Scientist: This site is mostly loops, crowded with charged and polar side chains that water already satisfies. How can a nanobody compete? The target is a cyclic nucleotide-binding domain-containing protein from Alphaproteobacteria.

Target sequence: MHCNSLNNNHTNILSSSKKTQLFRKNQTIYSEKEKINNIFIILDGFVESSSSKKCSQKKITLQKGSSLGLIDTILDRPYSRNMCAKSTVSLAVIDKDFLKDILFNNSFSSVLIKSLVIDIDNKYPHTWS

Starting nanobody: QVQLVESGGALVQPGGSLRLSCAASGFIFSFTNVRWYRQAPGKEREWVAGMLKGSRSPSYEDSVKGRFTISRDDARNTVYLQMNSLKPEDTAVYYCNVQDDGEYWGQGTQVTVSS

Structure prediction before any mutation:
């Protein structure tokens, strides 16, 4: 018989919060040029990042803690890279409008955030998302 | 087993129209992600259009917005890509992609836009 107190609490919290998505190995998370709707954070597993653009064709393996689509969201552009699960992957899903509301509720902070992201993207075009 | 069959590719003149179909068996489309991709000779496969689970509207790559329309008929397990005002740069093999618990690709259908 299950010990119920902590498991029941975690089950109730997870049932009330459906902001996690699972992907199996080799599944597409999103594709280059696809319209952006969500940012993702890797909670577990490995994701391969790739691009058809010659200046950023290097494949990059991302793991727990990495964000997907954050730079693209801040720059208000489509997804700049292909993201494919290279293992079973658990992702936190964040709505782009919700994130933009949090990050840009202050005009001063929005200028600073955009400036930093522009500098990163200028130095590493379409390499980090 | 899941099978995807694309059809409708043809040779057309610039400005013409084509309707691509992707017929699927083995699952219910109303709970799946549907995307169209294309691959021109010597180029990487690129995303063109999508209707994703949890999204209320279809989405399109910038160069095809206003010209292409993705749609689905759940009763027939078929997805369509209506392509209008075709240009030579739309020449490619078009692939249907469907995702639920797995991910599946069709064989592709050739679209050629040439005078």

Colleague: It has to replace that water with well-placed partners. The structures here are models, so every effect on binding is a prediction. Numbering runs sequentially along each chain, with no antibody scheme.

Scientist: The first mutant is p.Arg35Leu+p.Leu52Ile. What do the original residues touch?

Colleague: The binder's Arg35, in CDR1, packs against target Glu34 and forms a salt bridge with it, while Leu52 in CDR2 grazes that glutamate. The modelled interaction gets weaker, and no reliable pose emerges. Losing the charge pair is a plausible cause, though the substitutions come together.

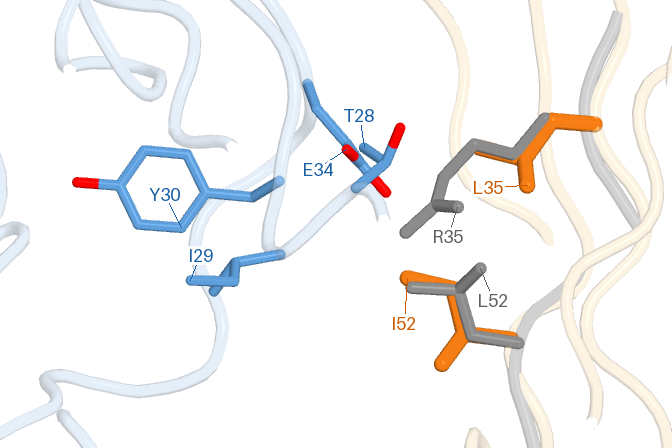
p.Arg35Leu+p.Leu52Ile overlaid on the earlier pose near target Ile29 and Glu34, with old side chains gray, new ones orange and target residues blue. In every panel, a dashed line is a polar contact in that particular model; the text counts only contacts that most of the models share.

Scientist: What about p.Leu52His alone, at that light contact with Glu34?

Colleague: It is predicted to impair binding, leaving the placement uncertain. A polar ring may fit poorly where an aliphatic side chain sat.

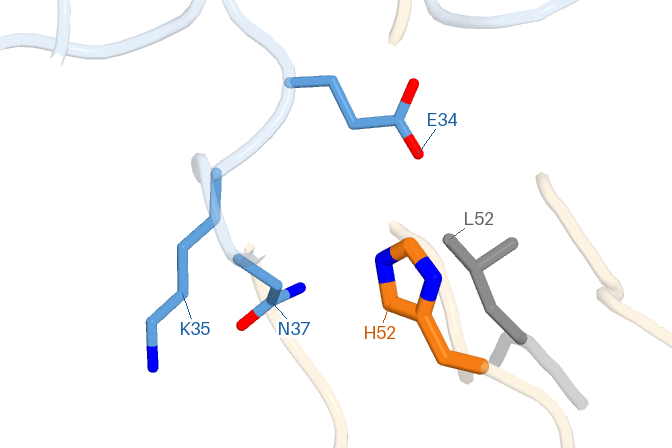
p.Leu52His beside target Glu34, Lys35 and Asn37.

Scientist: And p.Leu52Ile+p.Arg56Pro?

Colleague: Leu52 only brushes Glu34, and Arg56, also in CDR2, has no lasting target contact. The modelled interaction gets stronger, making this the running best. Ile52 still brushes Glu34 and Pro56 finds no steady partner, but binder Ser55 gains a hydrogen bond to target Asn37. The pair may reshape or stiffen the loop.

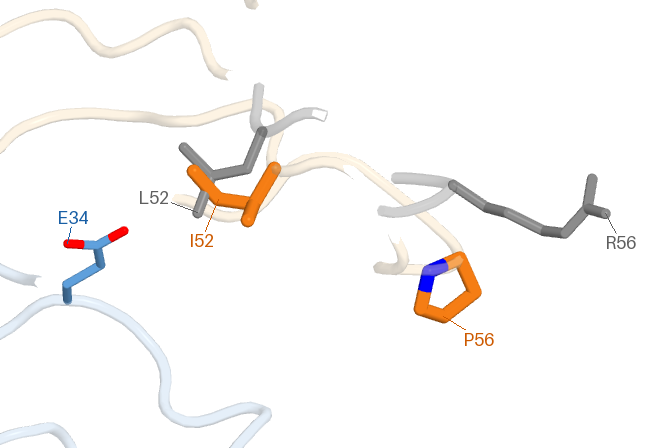
p.Leu52Ile+p.Arg56Pro with target Glu34.

Scientist: From there, what does p.Arg35Gln+p.Gln99Tyr do?

Colleague: Arg35 now hydrogen-bonds to the target's Ile29 backbone as well as pairing with Glu34. Gln99, in CDR3, bonds to the target's Thr28 backbone. Replacing both is predicted to impair binding severely, with no convincing pose. Glutamine cannot form a salt bridge and tyrosine may crowd the backbone, so either could be responsible.

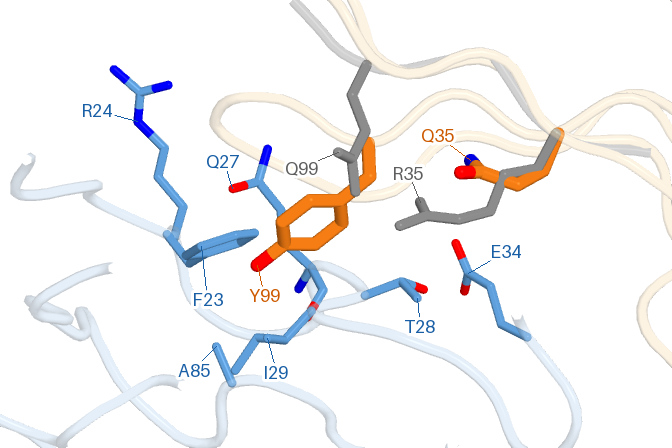
p.Arg35Gln+p.Gln99Tyr overlaid on the earlier pose, near target Thr28, Ile29 and Glu34.

Scientist: How does p.Asn33Ser fare?

Colleague: Asn33 in CDR1 makes only glancing contact with target Gln21. The modelled interaction becomes much weaker and the pose unreliable. That contact hardly explains it; asparagine may support the binder's own loop.

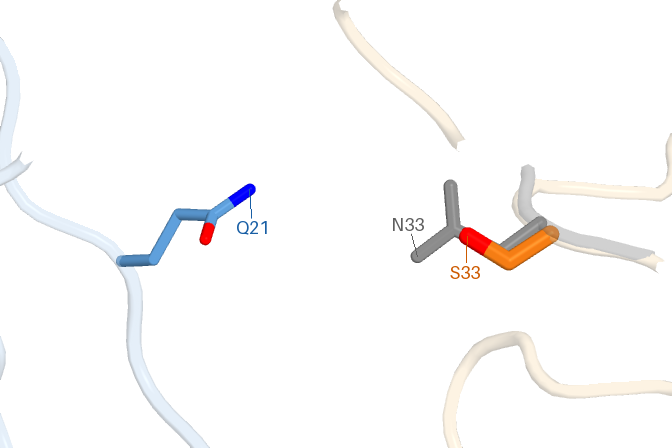
p.Asn33Ser near target Gln21.

Scientist: What happens with p.Gln99Asn+p.Asp101Gln in CDR3?

Colleague: Gln99 bonds to the Thr28 backbone, and Asp101 makes backbone hydrogen bonds with target Arg24 and Gln27. The combination is predicted to improve binding and becomes the running best. Asn99 keeps the Thr28 bond and adds one to Gln27, while Gln101 merely skims Arg24. The shorter amide may fit better, although its effect is not isolated.

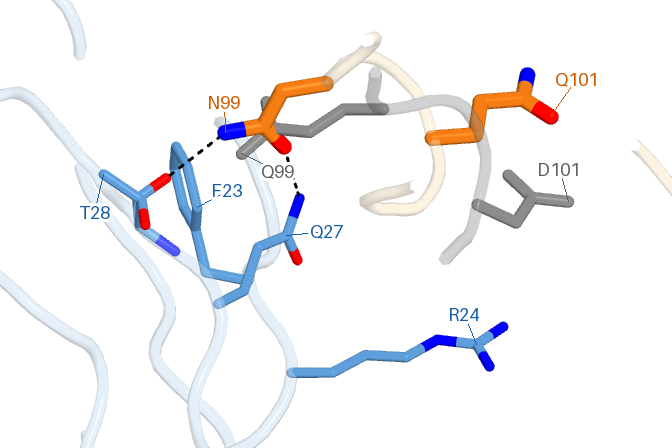
p.Gln99Asn+p.Asp101Gln with target Arg24, Gln27 and Thr28.

Scientist: And p.Glu103Ser, further along that loop?

Colleague: Glu103 lies against target Thr28, hydrogen-bonding to both its side chain and its backbone. With serine, the modelled interaction gets far weaker and no dependable pose remains. Serine probably lacks the reach to make those bonds.

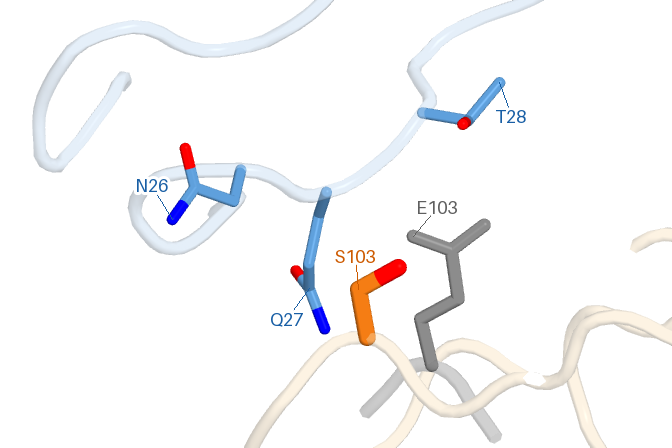
p.Glu103Ser beside target Asn26, Gln27 and Thr28.

Scientist: What about p.Ser55Ile+p.Gly102Ala?

Colleague: In the running best, Ser55 only just reaches Asn37, and CDR3's Gly102 grazes Gln27. Together the substitutions are predicted to impair binding greatly, leaving the pose unresolved. Isoleucine removes a hydroxyl and alanine restricts the backbone, but these faint contacts do not show which matters.

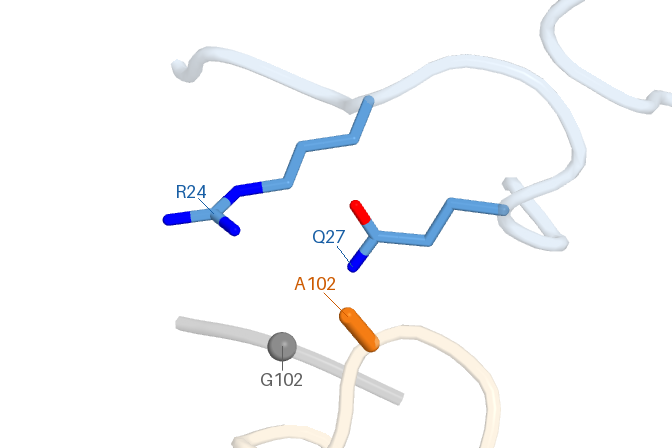
p.Gly102Ala overlaid on the earlier pose, near target Arg24 and Gln27.

Scientist: Does p.Phe29Ser change anything?

Colleague: The binder's Phe29, in CDR1, has no persistent contact with the target. The modelled interaction gets stronger, and serine is carried forward. It makes no steady contact either, so any benefit is presumably indirect, perhaps through loop shape.

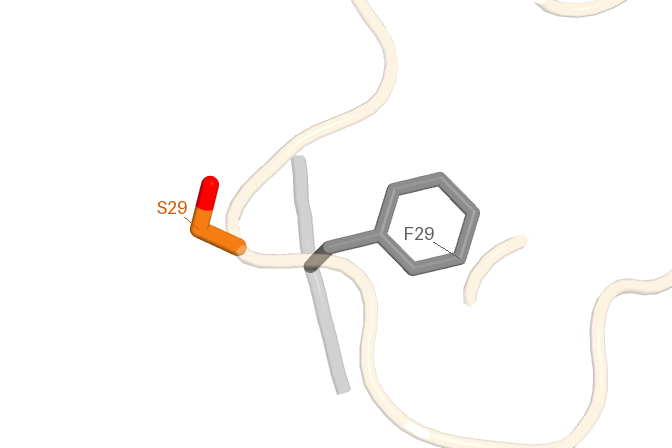
p.Phe29Ser, with no target residue close enough to draw.

Scientist: And p.Thr32Trp in the same loop?

Colleague: Thr32 likewise has no steady target partner. Tryptophan is predicted to impair binding sharply, and the placement becomes uncertain. No lost contact accounts for this, but such a large ring might distort CDR1.

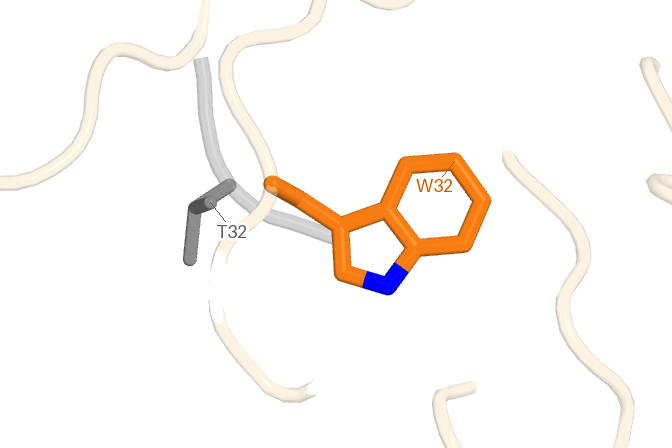
p.Thr32Trp, with no target residue near enough to show.

Scientist: What if p.Ile52Leu+p.Asn99Gln restores two starting residues?

Colleague: Ile52 lightly touches Glu34 and Asn37, while Asn99 bonds to Gln27 and the Thr28 backbone. The modelled interaction gets much weaker. Leu52 brushes only Glu34, and Gln99 keeps the Thr28 bond but loses Gln27, although Glu103 now packs against that residue. This fits a preference for the shorter amide, but position 52 may contribute too.

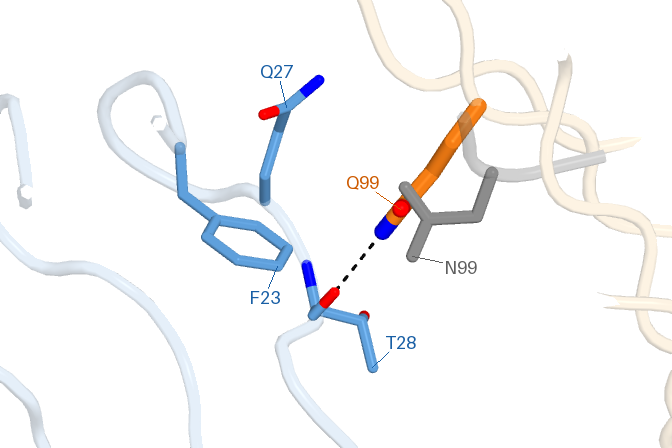
p.Asn99Gln with target Phe23, Gln27 and Thr28.

Scientist: How about p.Ser59Gln+p.Asn99Thr?

Colleague: Ser59 in CDR2 rests against target Lys35, and Asn99 links Gln27 with Thr28. A large weakening of the modelled interaction follows, with no trustworthy pose. Glutamine may be too long at 59, or threonine unable to reproduce the amide's bonds at 99.

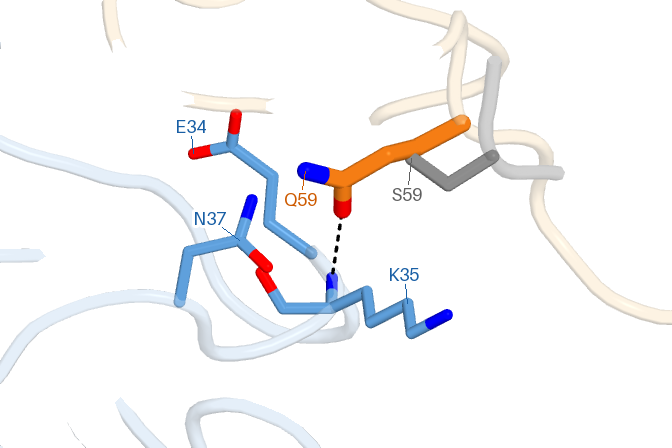
p.Ser59Gln near target Glu34, Lys35 and Asn37.

Scientist: And p.Asn99Gln+p.Glu103Asp?

Colleague: Both original residues hydrogen-bond to Thr28, and Asn99 also to Gln27. This mutant is predicted to impair binding heavily and cannot be placed reliably. Each functional group survives, but one side chain lengthens and the other shortens, which suggests that reach matters as well as chemistry.

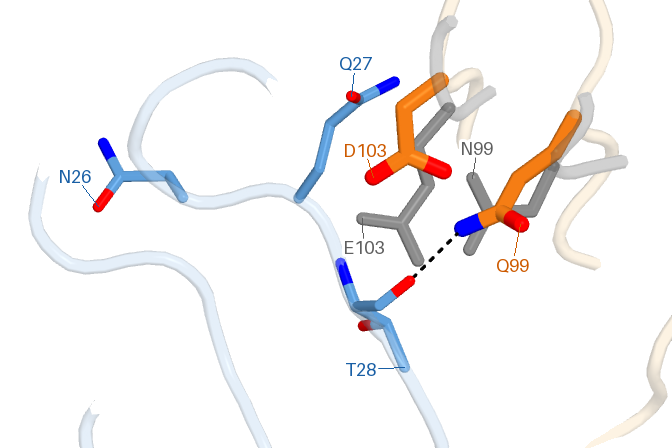
p.Asn99Gln+p.Glu103Asp beside target Asn26, Gln27 and Thr28.

Scientist: What does p.Ser59Arg do by itself?

Colleague: It replaces the serine packed against Lys35. The modelled interaction gets far weaker, with no settled pose. A positive charge beside lysine could be repelled, and bulk is also suspect, since it would fit the earlier mutant containing glutamine here.

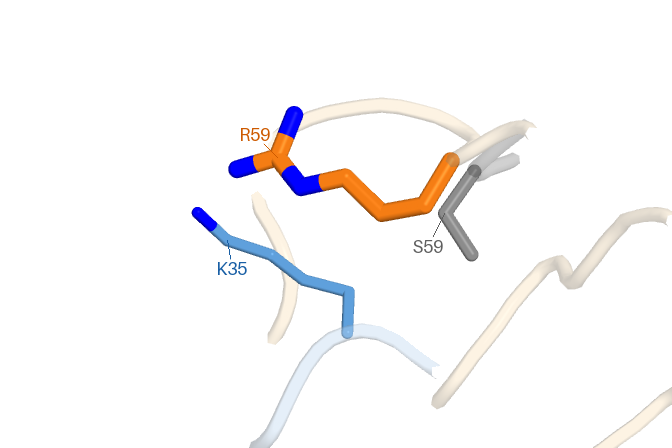
p.Ser59Arg next to target Lys35.

Scientist: What about p.Gly102Leu?

Colleague: Gly102 has just its faint contact with Gln27. Leucine is predicted to improve binding and joins the running best. It packs against target Arg24, whose aliphatic stem plausibly offers a nonpolar surface. The position evidently accepts a side chain, which casts suspicion on Ile55 in the earlier pairing with Ala102.

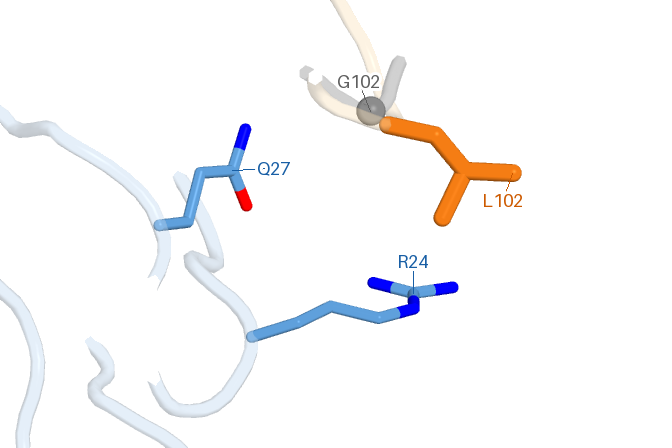
p.Gly102Leu with target Arg24 and Gln27.

Scientist: And p.Leu102Phe, replacing that leucine against Arg24?

Colleague: The modelled interaction is essentially unchanged, so leucine stays. Phenylalanine also packs against Arg24, and the ring apparently adds no advantage.

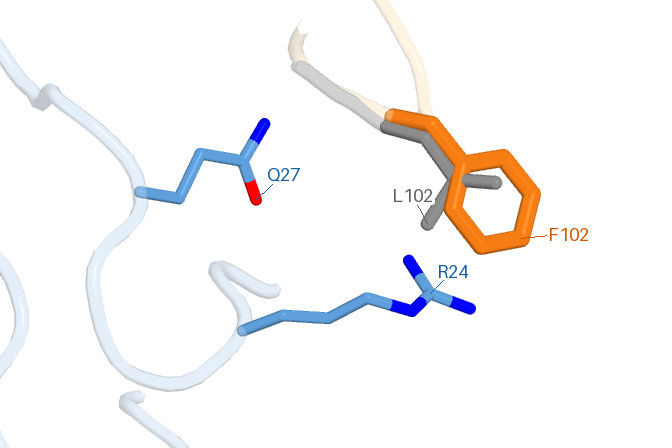
p.Leu102Phe with target Arg24 and Gln27.

Scientist: Which design comes out best overall?

Colleague: The one carrying p.Phe29Ser+p.Leu52Ile+p.Arg56Pro+p.Gln99Asn+p.Asp101Gln+p.Gly102Leu. Its modelled interaction is far stronger than the starting design's, and its interface is predicted with confidence.

Final sequence: QVQLVESGGALVQPGGSLRLSCAASGFISSFTNVRWYRQAPGKEREWVAGMIKGSPSPSYEDSVKGRFTISRDDARNTVYLQMNSLKPEDTAVYYCNVNDQLEYWGQGTQVTVSS

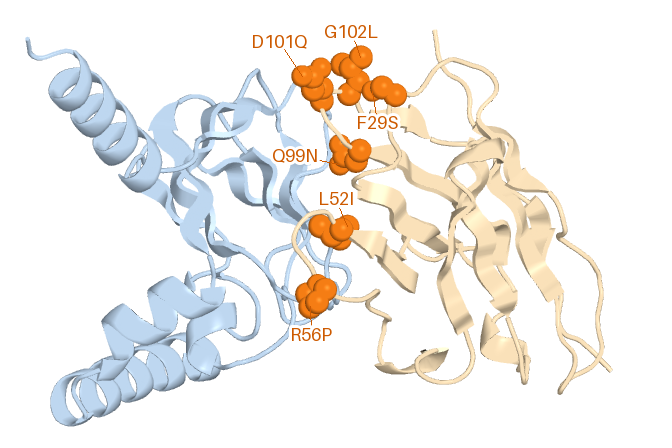
The whole final complex, with the target pale blue, the binder pale orange and side chains that differ from the start as orange spheres.

Scientist: So what does this target want from a binder?

Colleague: The predictions favor polar groups with the right charge and reach. In CDR3, that means a short amide, Asn99, for target Gln27 and Thr28, and a long carboxylate, Glu103, for Thr28. Asp100 adds a backbone hydrogen bond to Gln27, and leucine or phenylalanine at 102 covers Arg24. Elsewhere, the binder's positive Arg35 pairs with Glu34, and its small Ser59 fits against Lys35.

The framework supplies contacts that no mutant probes. Binder Tyr37 bonds to target Ser31, Trp47 packs across Ser31, Lys33 and Glu34, Glu46 and Glu61 meet Lys33, and Glu44 rests against Ser52.

Away from the main contacts, the models favor Ser29 and the pairing of Ile52 with Pro56, along with keeping Thr32 and Asn33. They argue against histidine at 52, a bulky positive residue at 59 and a shorter side chain at 103 and, on evidence from paired substitutions only, against removing the charge at 35 or replacing the asparagine at 99.